# A helical minibinder against archaeal initiation factor 2 subunit beta

The target was translation initiation factor 2 subunit beta from a Candidatus Bathyarchaeota archaeon, possibly a single domain of it. The site combined an arginine-rich, partly hydrophobic helical stretch near the N-terminus with loops and strands farther along the chain.

Target sequence: MVTLSYREMLRRAYSRLPKKRVARATRFEVPAPMVTVVGGRTILHNFKDICEAMNRQPKHFLKYLSREMGAPAVAEDDRAIFKGRFGEDTFRKLIERYVKEYVICPVCKRPDTVLVKEKRLMFLVCEACGAKSSVSRIR

Starting binder, 93 residues: SIPRFFREVEEAIDLLNEAVDLSDRMEASPPTKKERKEMRRLKRELRRMYRRLERELRKLERGELKKAGVSEAEFRQERNLFKIIELVIDDLQ

Structure prediction before any mutation:
């Protein structure tokens, strides 16, 4: 009789899950951005809801948006305010790109991930499959 | 023990698969009265097993798993497994 290690028993349990239903029950959806442009500024009204749906720190996502848009940004209450005029479609594309790069595990494609900083490096760690992938730091 | 715990987790997953099969059938065409009754029974049993296993997991984490040197990553995966099971139970018809 072969005794399974803890990791092997855990992997075996995962493999017995009903895969199609798991995919449906854990379906990952980010709210559509709610955007208002007022004068020379843009307001992302549901910034907090988007961060919570992705399970990501507002600071990290805000820094990403600011860098990609080339625009100063501040988080205020539940919203983010950007200098400049940006449309809803810009936020949709940036959210999609952020999710692909910083949320979705490149190995198993599940969103059950966390970002871990180790010295000068940043890693995406998957809580479902255990994969650890390097990701670009946002400077 | 850890092997017994995982055997029981797998038994719960087997029951979950049975409930999923019934749920799929009930989604494909109007469910019968018998099917609705059986689903309620399966969901009750699954929730009882889930709660019992979750309590057992907490005990194991404080004792046996800590002594065995289980990593933080492995604890995260274990808790994620339970989160997934709960979400599937909640998604049943």
């Amino acid at each position: 009789m072969v005794t399974l290690s803890y990791r092997e028993m855990l992997r075996r349990a995962y493999s017995r899950l009903p895969k199609k239903r798991v995919a449906r029950a854990t379906r990952f959806e980010v709210p559509a951005p709610m955007v208002t442009v007022v004068g020379g500024r843009t307001i992302l009204h549901n910034f907090k809801d988007i961060c919570e749906a992705m399970n990501r720190q507002p600071k990290h996502f805000l820094k990403y948006l600011s860098r990609e848009m080339g625009a100063p940004a501040v988080a205020e209450d539940d919203r983010a305010i950007f200098k400049g005029r940006f449309g809803e479609d810009t936020f949709r594309k940036l959210i999609e790109r952020y999710v692909k790069e910083y949320v979705i595990c490149p190995v198993c494609k599940r969103p059950d991930t966390v970002l871990v900083k180790e010295k000068r490096l940043m890693f995406l760690v998957c809580e479902a499959c255990g994969a650890k992938s390097s990701v670009s730091r946002i400077r | 023990s850890i092997p017994r715990f995982f055997r029981e987790v797998e038994e719960a997953i087997d029951l979950l698969n049975e409930a999923v099969d019934l749920s799929d059938r009930m989604e494909a065409s109007p469910p019968t009265k018998k099917e609705r009754k059986e689903m309620r029974r399966l969901k009750r049993e699954l929730r009882r097993m889930y709660r019992r296993l979750e309590r057992e997991l907490r005990k194991l984490e404080r004792g046996e798993l800590k002594k065995a040197g289980v990593s933080e990553a492995e604890f995260r995966q274990e808790r994620n497994l339970f989160k997934i099971i709960e979400l599937v139970i909640d998604d049943l018809q």

Binder helix 1 initially ran from target Tyr6 to Arg24, pairing carboxylates with arginines, while helix 4 met target Tyr14, Val22 and Glu127. All structures and binding outcomes here were computed, not measured. Each variant was compared with the parent, the best design up to that point, and all edits were to the binder.

## p.Glu10Phe

Predicted binding was unchanged by p.Glu10Phe, so the parent was retained. In helix 1, Glu10 had formed salt bridges with target Arg12 and Arg16. Phenylalanine lay against both arginines and Ala13, perhaps making up in packing what it lost in charge.

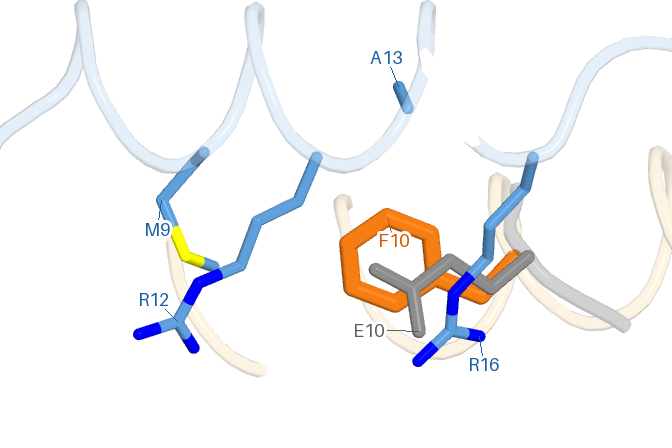
p.Glu10Phe with target Met9, Arg12, Ala13 and Arg16, showing the old side chain in gray, the new in orange and target residues in blue. Each close-up shows one of several predicted models, with close polar atoms joined by dashes; only those that persist from model to model count as bonds in the text.

## p.Phe6Glu + p.Val9Leu

The variant p.Phe6Glu + p.Val9Leu ranked level with the parent and was set aside. Phe6 in helix 1 had covered target Tyr6, Met9 and Leu10; glutamate kept Met9 and added a salt bridge to Arg12. Nearby, Leu9 only grazed the target, much as valine had.

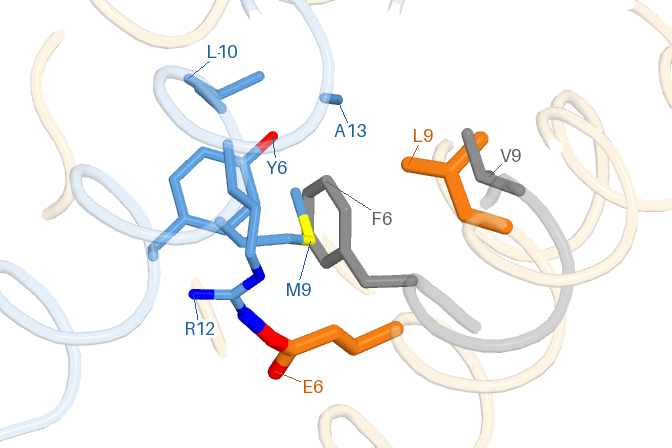
p.Phe6Glu + p.Val9Leu with target Tyr6, Met9, Leu10, Arg12 and Ala13.

## p.Glu10Ser

With p.Glu10Ser, predicted affinity held steady and the parent stayed. A hydrogen bond to target Arg16 replaced the glutamate's salt bridges. Since phenylalanine was also tolerated, this position seemed not to need a charge.

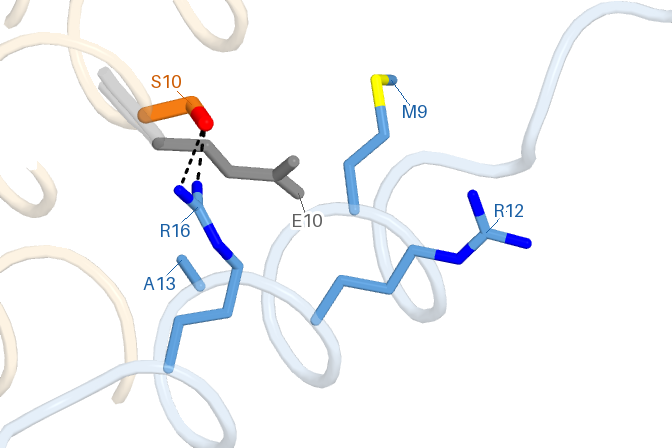
p.Glu10Ser with target Met9, Arg12, Ala13 and Arg16.

## p.Phe6Glu + p.Leu65Tyr + p.Leu87Ala

Predicted affinity increased with p.Phe6Glu + p.Leu65Tyr + p.Leu87Ala, which became the parent. In a shifted pose, Glu6 traded hydrophobic packing for a salt bridge to target Arg12. Tyr65 in helix 3 lost the leucine's contact with target Tyr6. In helix 4, Ala87 settled against target Ala25, which leucine had only brushed. A smaller side chain may have allowed a closer approach, but no edit could be credited alone.

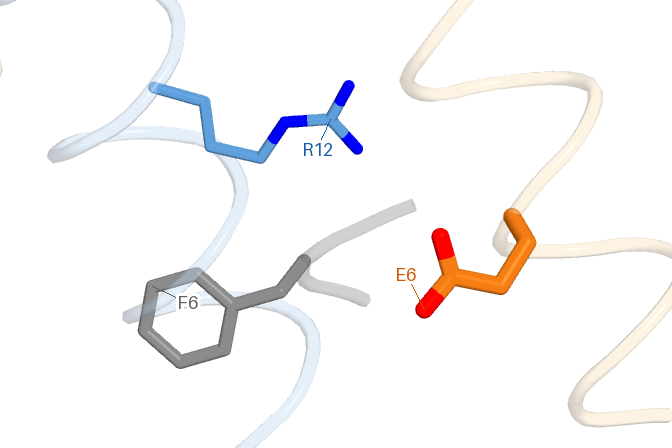
p.Phe6Glu with target Arg12, the old binder laid onto the new pose.

## p.Val9Leu + p.Leu53Val + p.Val88Met

Predicted binding was sharply reduced by p.Val9Leu + p.Leu53Val + p.Val88Met, and the variant was dropped. Shortening Leu53 in helix 2 removed its packing against target Tyr6, Met9 and Leu10, and Leu9 only skimmed Met9. Met88 in helix 4 exchanged target Leu17 for Pro18 and Arg21 as the pose moved. Lost hydrophobic cover was a plausible cause.

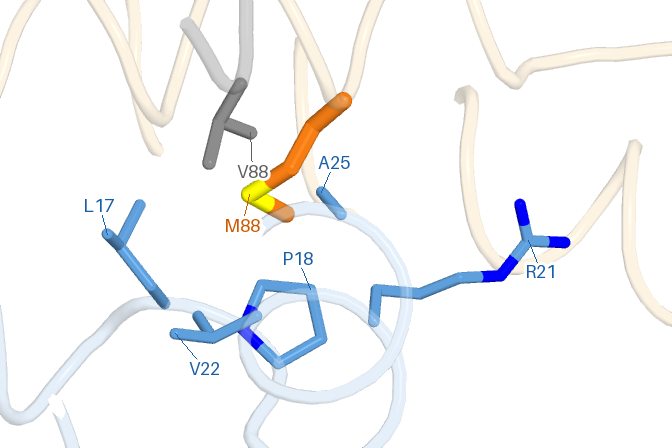
p.Val88Met with target Leu17, Pro18, Arg21, Val22 and Ala25.

## p.Phe5His

On its own, p.Phe5His ranked better and was carried forward. Phe5 in helix 1 had rested on target Ser5 and Tyr6, whereas the more polar histidine made no lasting contact. The contacts did not explain the gain.

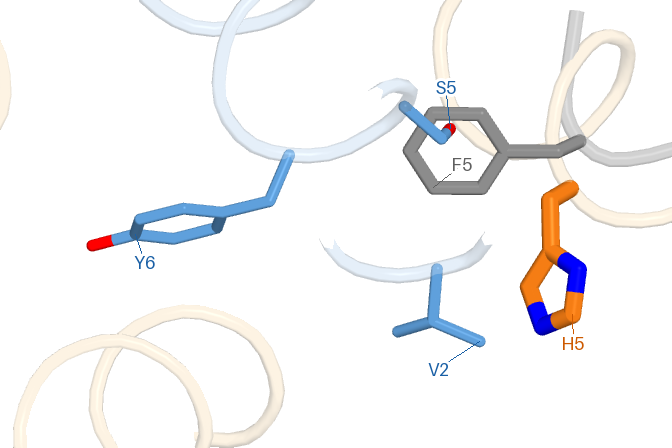
p.Phe5His with target Val2, Ser5 and Tyr6.

## p.Glu74Ile + p.Glu78Asp

The pair p.Glu74Ile + p.Glu78Asp was predicted to diminish binding and was not kept. Both helix 4 glutamates had formed salt bridges with target Arg7. In the altered pose, Ile74 packed against target Tyr6 and Arg7, and the shorter Asp78 hydrogen-bonded to Tyr6. Losing the charge pairing may have outweighed these additions.

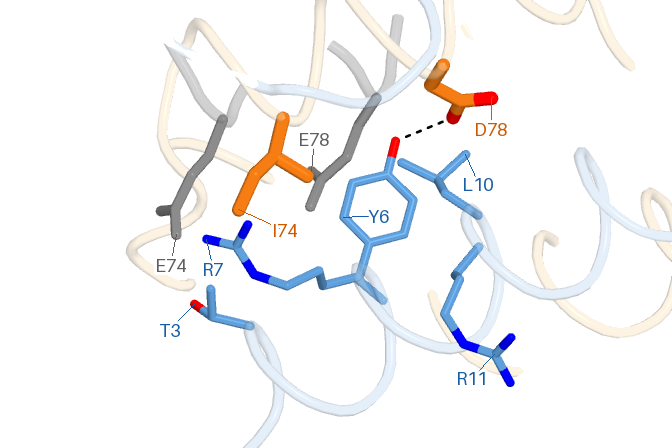
p.Glu74Ile + p.Glu78Asp with target Thr3, Tyr6, Arg7, Leu10 and Arg11.

## p.Ala12Met

Predicted affinity decreased with p.Ala12Met, leaving the parent in place. Neither side chain at this helix 1 position made steady contact with the target. Binder Asp14 lost its salt bridge to target Arg16, suggesting an indirect effect.

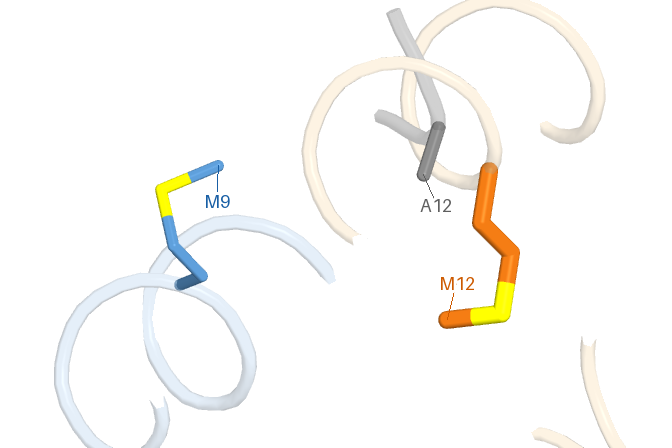
p.Ala12Met with target Met9.

## p.Glu6Phe + p.Glu78Ala

By the model, p.Glu6Phe + p.Glu78Ala was less likely to bind, and it was discarded. Phe6 regained target Tyr6, Met9 and Leu10 but gave up the Arg12 salt bridge. Ala78 touched target Tyr6 and could not pair with Arg7. The pose shifted, and the restored packing apparently did not offset the lost charges.

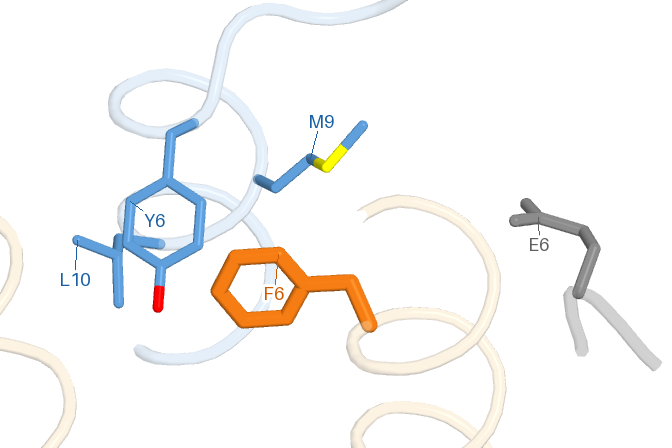
p.Glu6Phe with target Tyr6, Met9 and Leu10, the old binder laid onto the new pose.

## p.Asn17Tyr + p.Leu81Ile + p.Asp91Tyr

The variant p.Asn17Tyr + p.Leu81Ile + p.Asp91Tyr ranked far worse and went no further. In the parent, Asn17 in helix 1 had grazed target Arg16. In helix 4, Leu81 had nestled among target Leu10, Arg11, Tyr14 and Ala128, and Asp91 had paired with Arg21 and Arg24. No reliable pose emerged, so altered packing and lost charge remained only possible explanations.

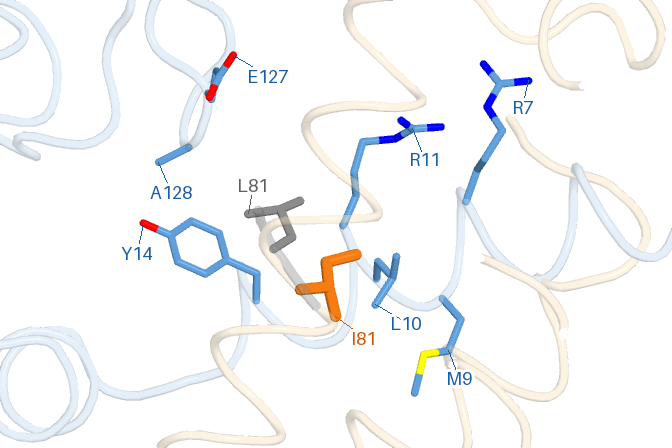
p.Leu81Ile with target Arg7, Met9, Leu10, Arg11, Tyr14, Glu127 and Ala128, the variant laid onto the earlier design's pose.

## p.Val9Trp + p.Gln77Leu

Predicted affinity fell steeply with p.Val9Trp + p.Gln77Leu, so neither edit was kept. Trp9 met target Met9, as valine had. In helix 4, Leu77 stayed against target Glu127 and gained a backbone hydrogen bond to Tyr14, but lacked the glutamine amide that had bonded to the Ala128 backbone. That loss or the tryptophan's bulk may have driven the accompanying change in pose.

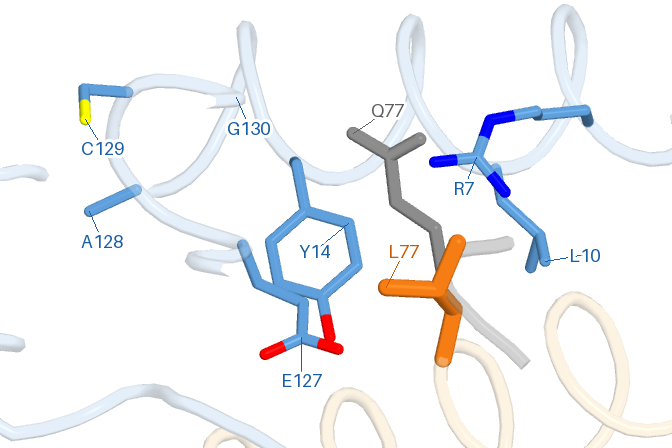
p.Gln77Leu with target Arg7, Leu10, Tyr14, Glu127, Ala128, Cys129 and Gly130.

## p.Asn17His + p.Val20Asn + p.Leu81Met

The parent stayed after p.Asn17His + p.Val20Asn + p.Leu81Met reduced predicted binding. In helix 1, His17 gained a hydrogen bond to the target Arg16 backbone, and Asn20 bonded to Arg21, where valine had packed. Met81 lost target Ala128, and binder Asp14 lost its Arg16 salt bridge. The new hydrogen bonds seemingly did not compensate.

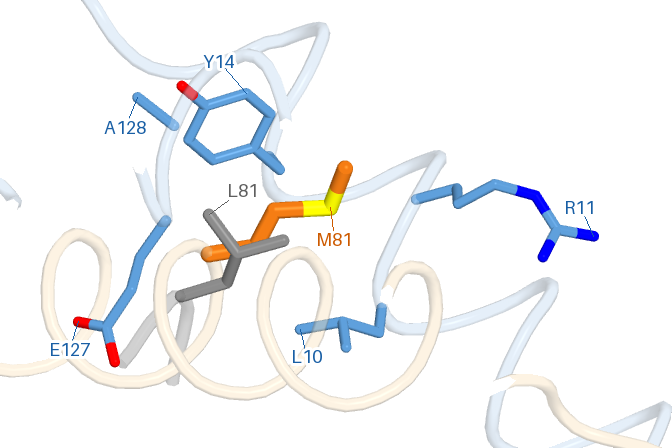
p.Leu81Met with target Leu10, Arg11, Tyr14, Glu127 and Ala128.

## p.Glu10Asp + p.Glu78Tyr

Together, p.Glu10Asp + p.Glu78Tyr ranked worse and were left behind. Asp10 preserved the salt bridges to target Arg12 and Arg16. Tyr78 gave up target Arg7 to lie on Tyr6, Met9 and Leu10 in a changed pose. Given the earlier tolerance at position 10, replacing Glu78 was the likelier cause.

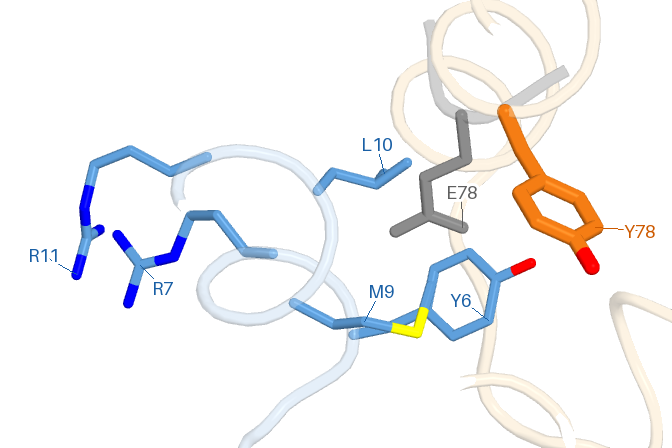
p.Glu78Tyr with target Tyr6, Arg7, Met9, Leu10 and Arg11.

## p.His5Phe + p.Leu57Trp + p.Ile85Trp

A large drop in predicted affinity followed p.His5Phe + p.Leu57Trp + p.Ile85Trp, and the parent was retained. Leu57 in helix 2 had touched target Tyr6, and Ile85 in helix 4 had touched Leu10. After the pose shifted, neither tryptophan nor Phe5 held a target contact. The large rings may not have fitted where aliphatic side chains had.

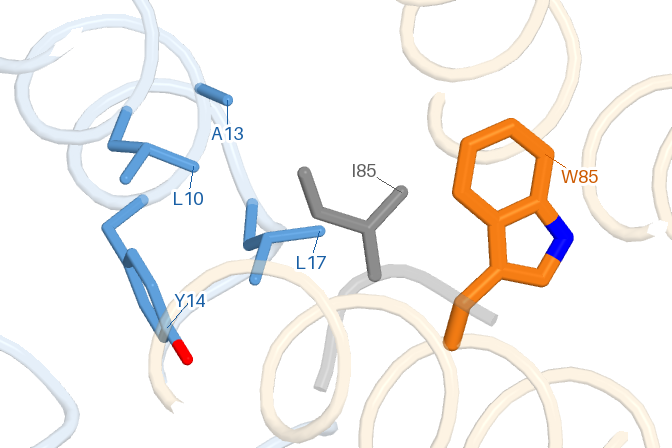
p.Ile85Trp with target Leu10, Ala13, Tyr14 and Leu17.

## p.Val9Leu + p.Ala73Met

The edits p.Val9Leu + p.Ala73Met were predicted to boost binding and formed the new parent. Leu9 reached target Ala13 as well as Met9. In helix 4, where Ala73 had made no stable contact, methionine extended to target Val125 and Gly130. The pose shifted and binder Glu74 lost its Arg7 salt bridge. Added nonpolar contact probably helped, though earlier variants containing Leu9 had not improved and neither edit was tested alone.

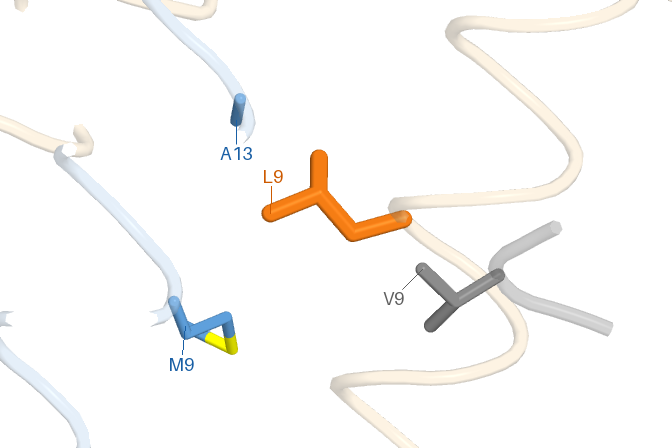
p.Val9Leu with target Met9 and Ala13, the old binder laid onto the new pose.

## p.Glu78Gly + p.Ala87Leu + p.Asp91Ser

By the model, p.Glu78Gly + p.Ala87Leu + p.Asp91Ser was much less likely to bind, and it was not adopted. Gly78 lost the hydrogen bond to target Tyr6 and may have loosened helix 4. Leu87 only brushed target Ala25, where alanine had packed. Ser91 hydrogen-bonded to target Arg21 but could not replace the aspartate's salt bridges to Arg21 and Arg24.

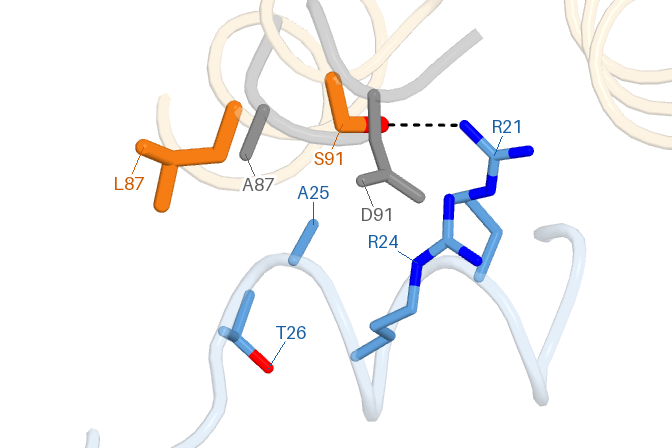
p.Ala87Leu + p.Asp91Ser with target Arg21, Arg24, Ala25 and Thr26.

## p.Val70Thr

Predicted binding was reduced by p.Val70Thr, so valine stayed. Val70, in the loop before helix 4, had leaned on target Tyr6. Threonine, similar in shape but polar, lost that contact, suggesting a preference for a nonpolar side chain here.

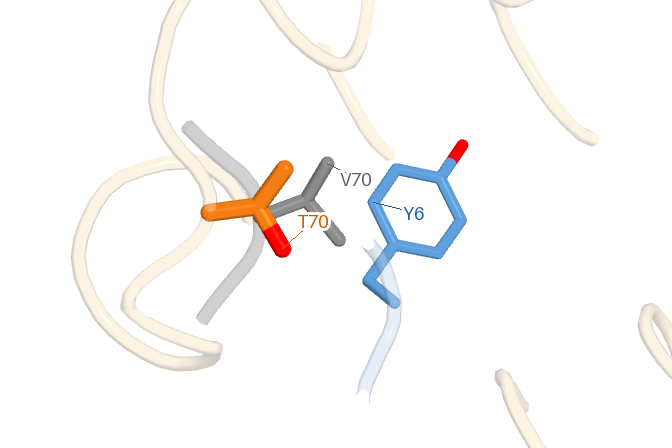
p.Val70Thr with target Tyr6.

## The final design and what the target favored

The best design carried p.Phe5His + p.Phe6Glu + p.Val9Leu + p.Leu65Tyr + p.Ala73Met + p.Leu87Ala. It ranked far better than the start and had a confidently predicted interface.

Final sequence: SIPRHERELEEAIDLLNEAVDLSDRMEASPPTKKERKEMRRLKRELRRMYRRLERELRKLERGEYKKAGVSEMEFRQERNLFKIIEAVIDDLQ

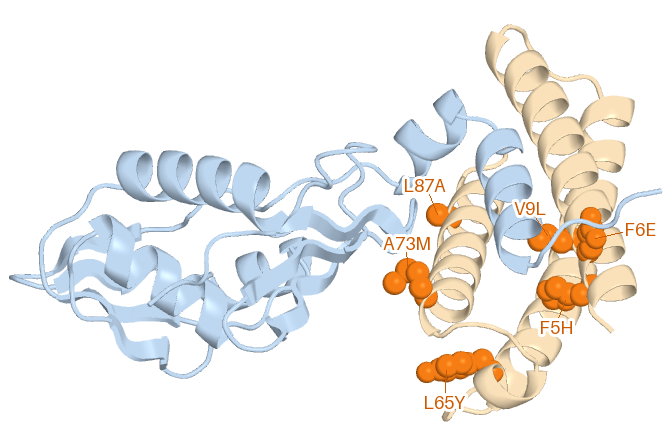
The final complex, with the target in pale blue, the binder in pale orange and side chains that differ from the start as orange spheres.

The predictions favored a binder whose helices 1 and 4 offered acidic side chains to the target's arginines. Binder Asp14 met Arg16, while Asp24, Glu27 and Asp91 met Arg21 or Arg24. Position 10 was forgiving despite its salt bridges, and position 5 did better with histidine than phenylalanine.

Nonpolar contact came from binder Val70 on target Tyr6, Leu9 on Met9 and Ala13, Met73 on Val125 and Gly130, Leu81 on Tyr14 and Leu17, Ile84 and Val88 on Val22, and the small Ala87 on Ala25. Polar side chains supplied hydrogen bonds: binder Gln77 to the target Ala128 backbone, Asn80 to Tyr14 and Asp112, and Glu78 to Tyr6. Several of these positions were never varied.

The predictions disfavored threonine at binder position 70 and methionine at 12. Variants with tryptophan at 9, 57 or 85, or with Gln77, Glu78, Leu81 or Asp91 replaced, also ranked worse, though always alongside other edits.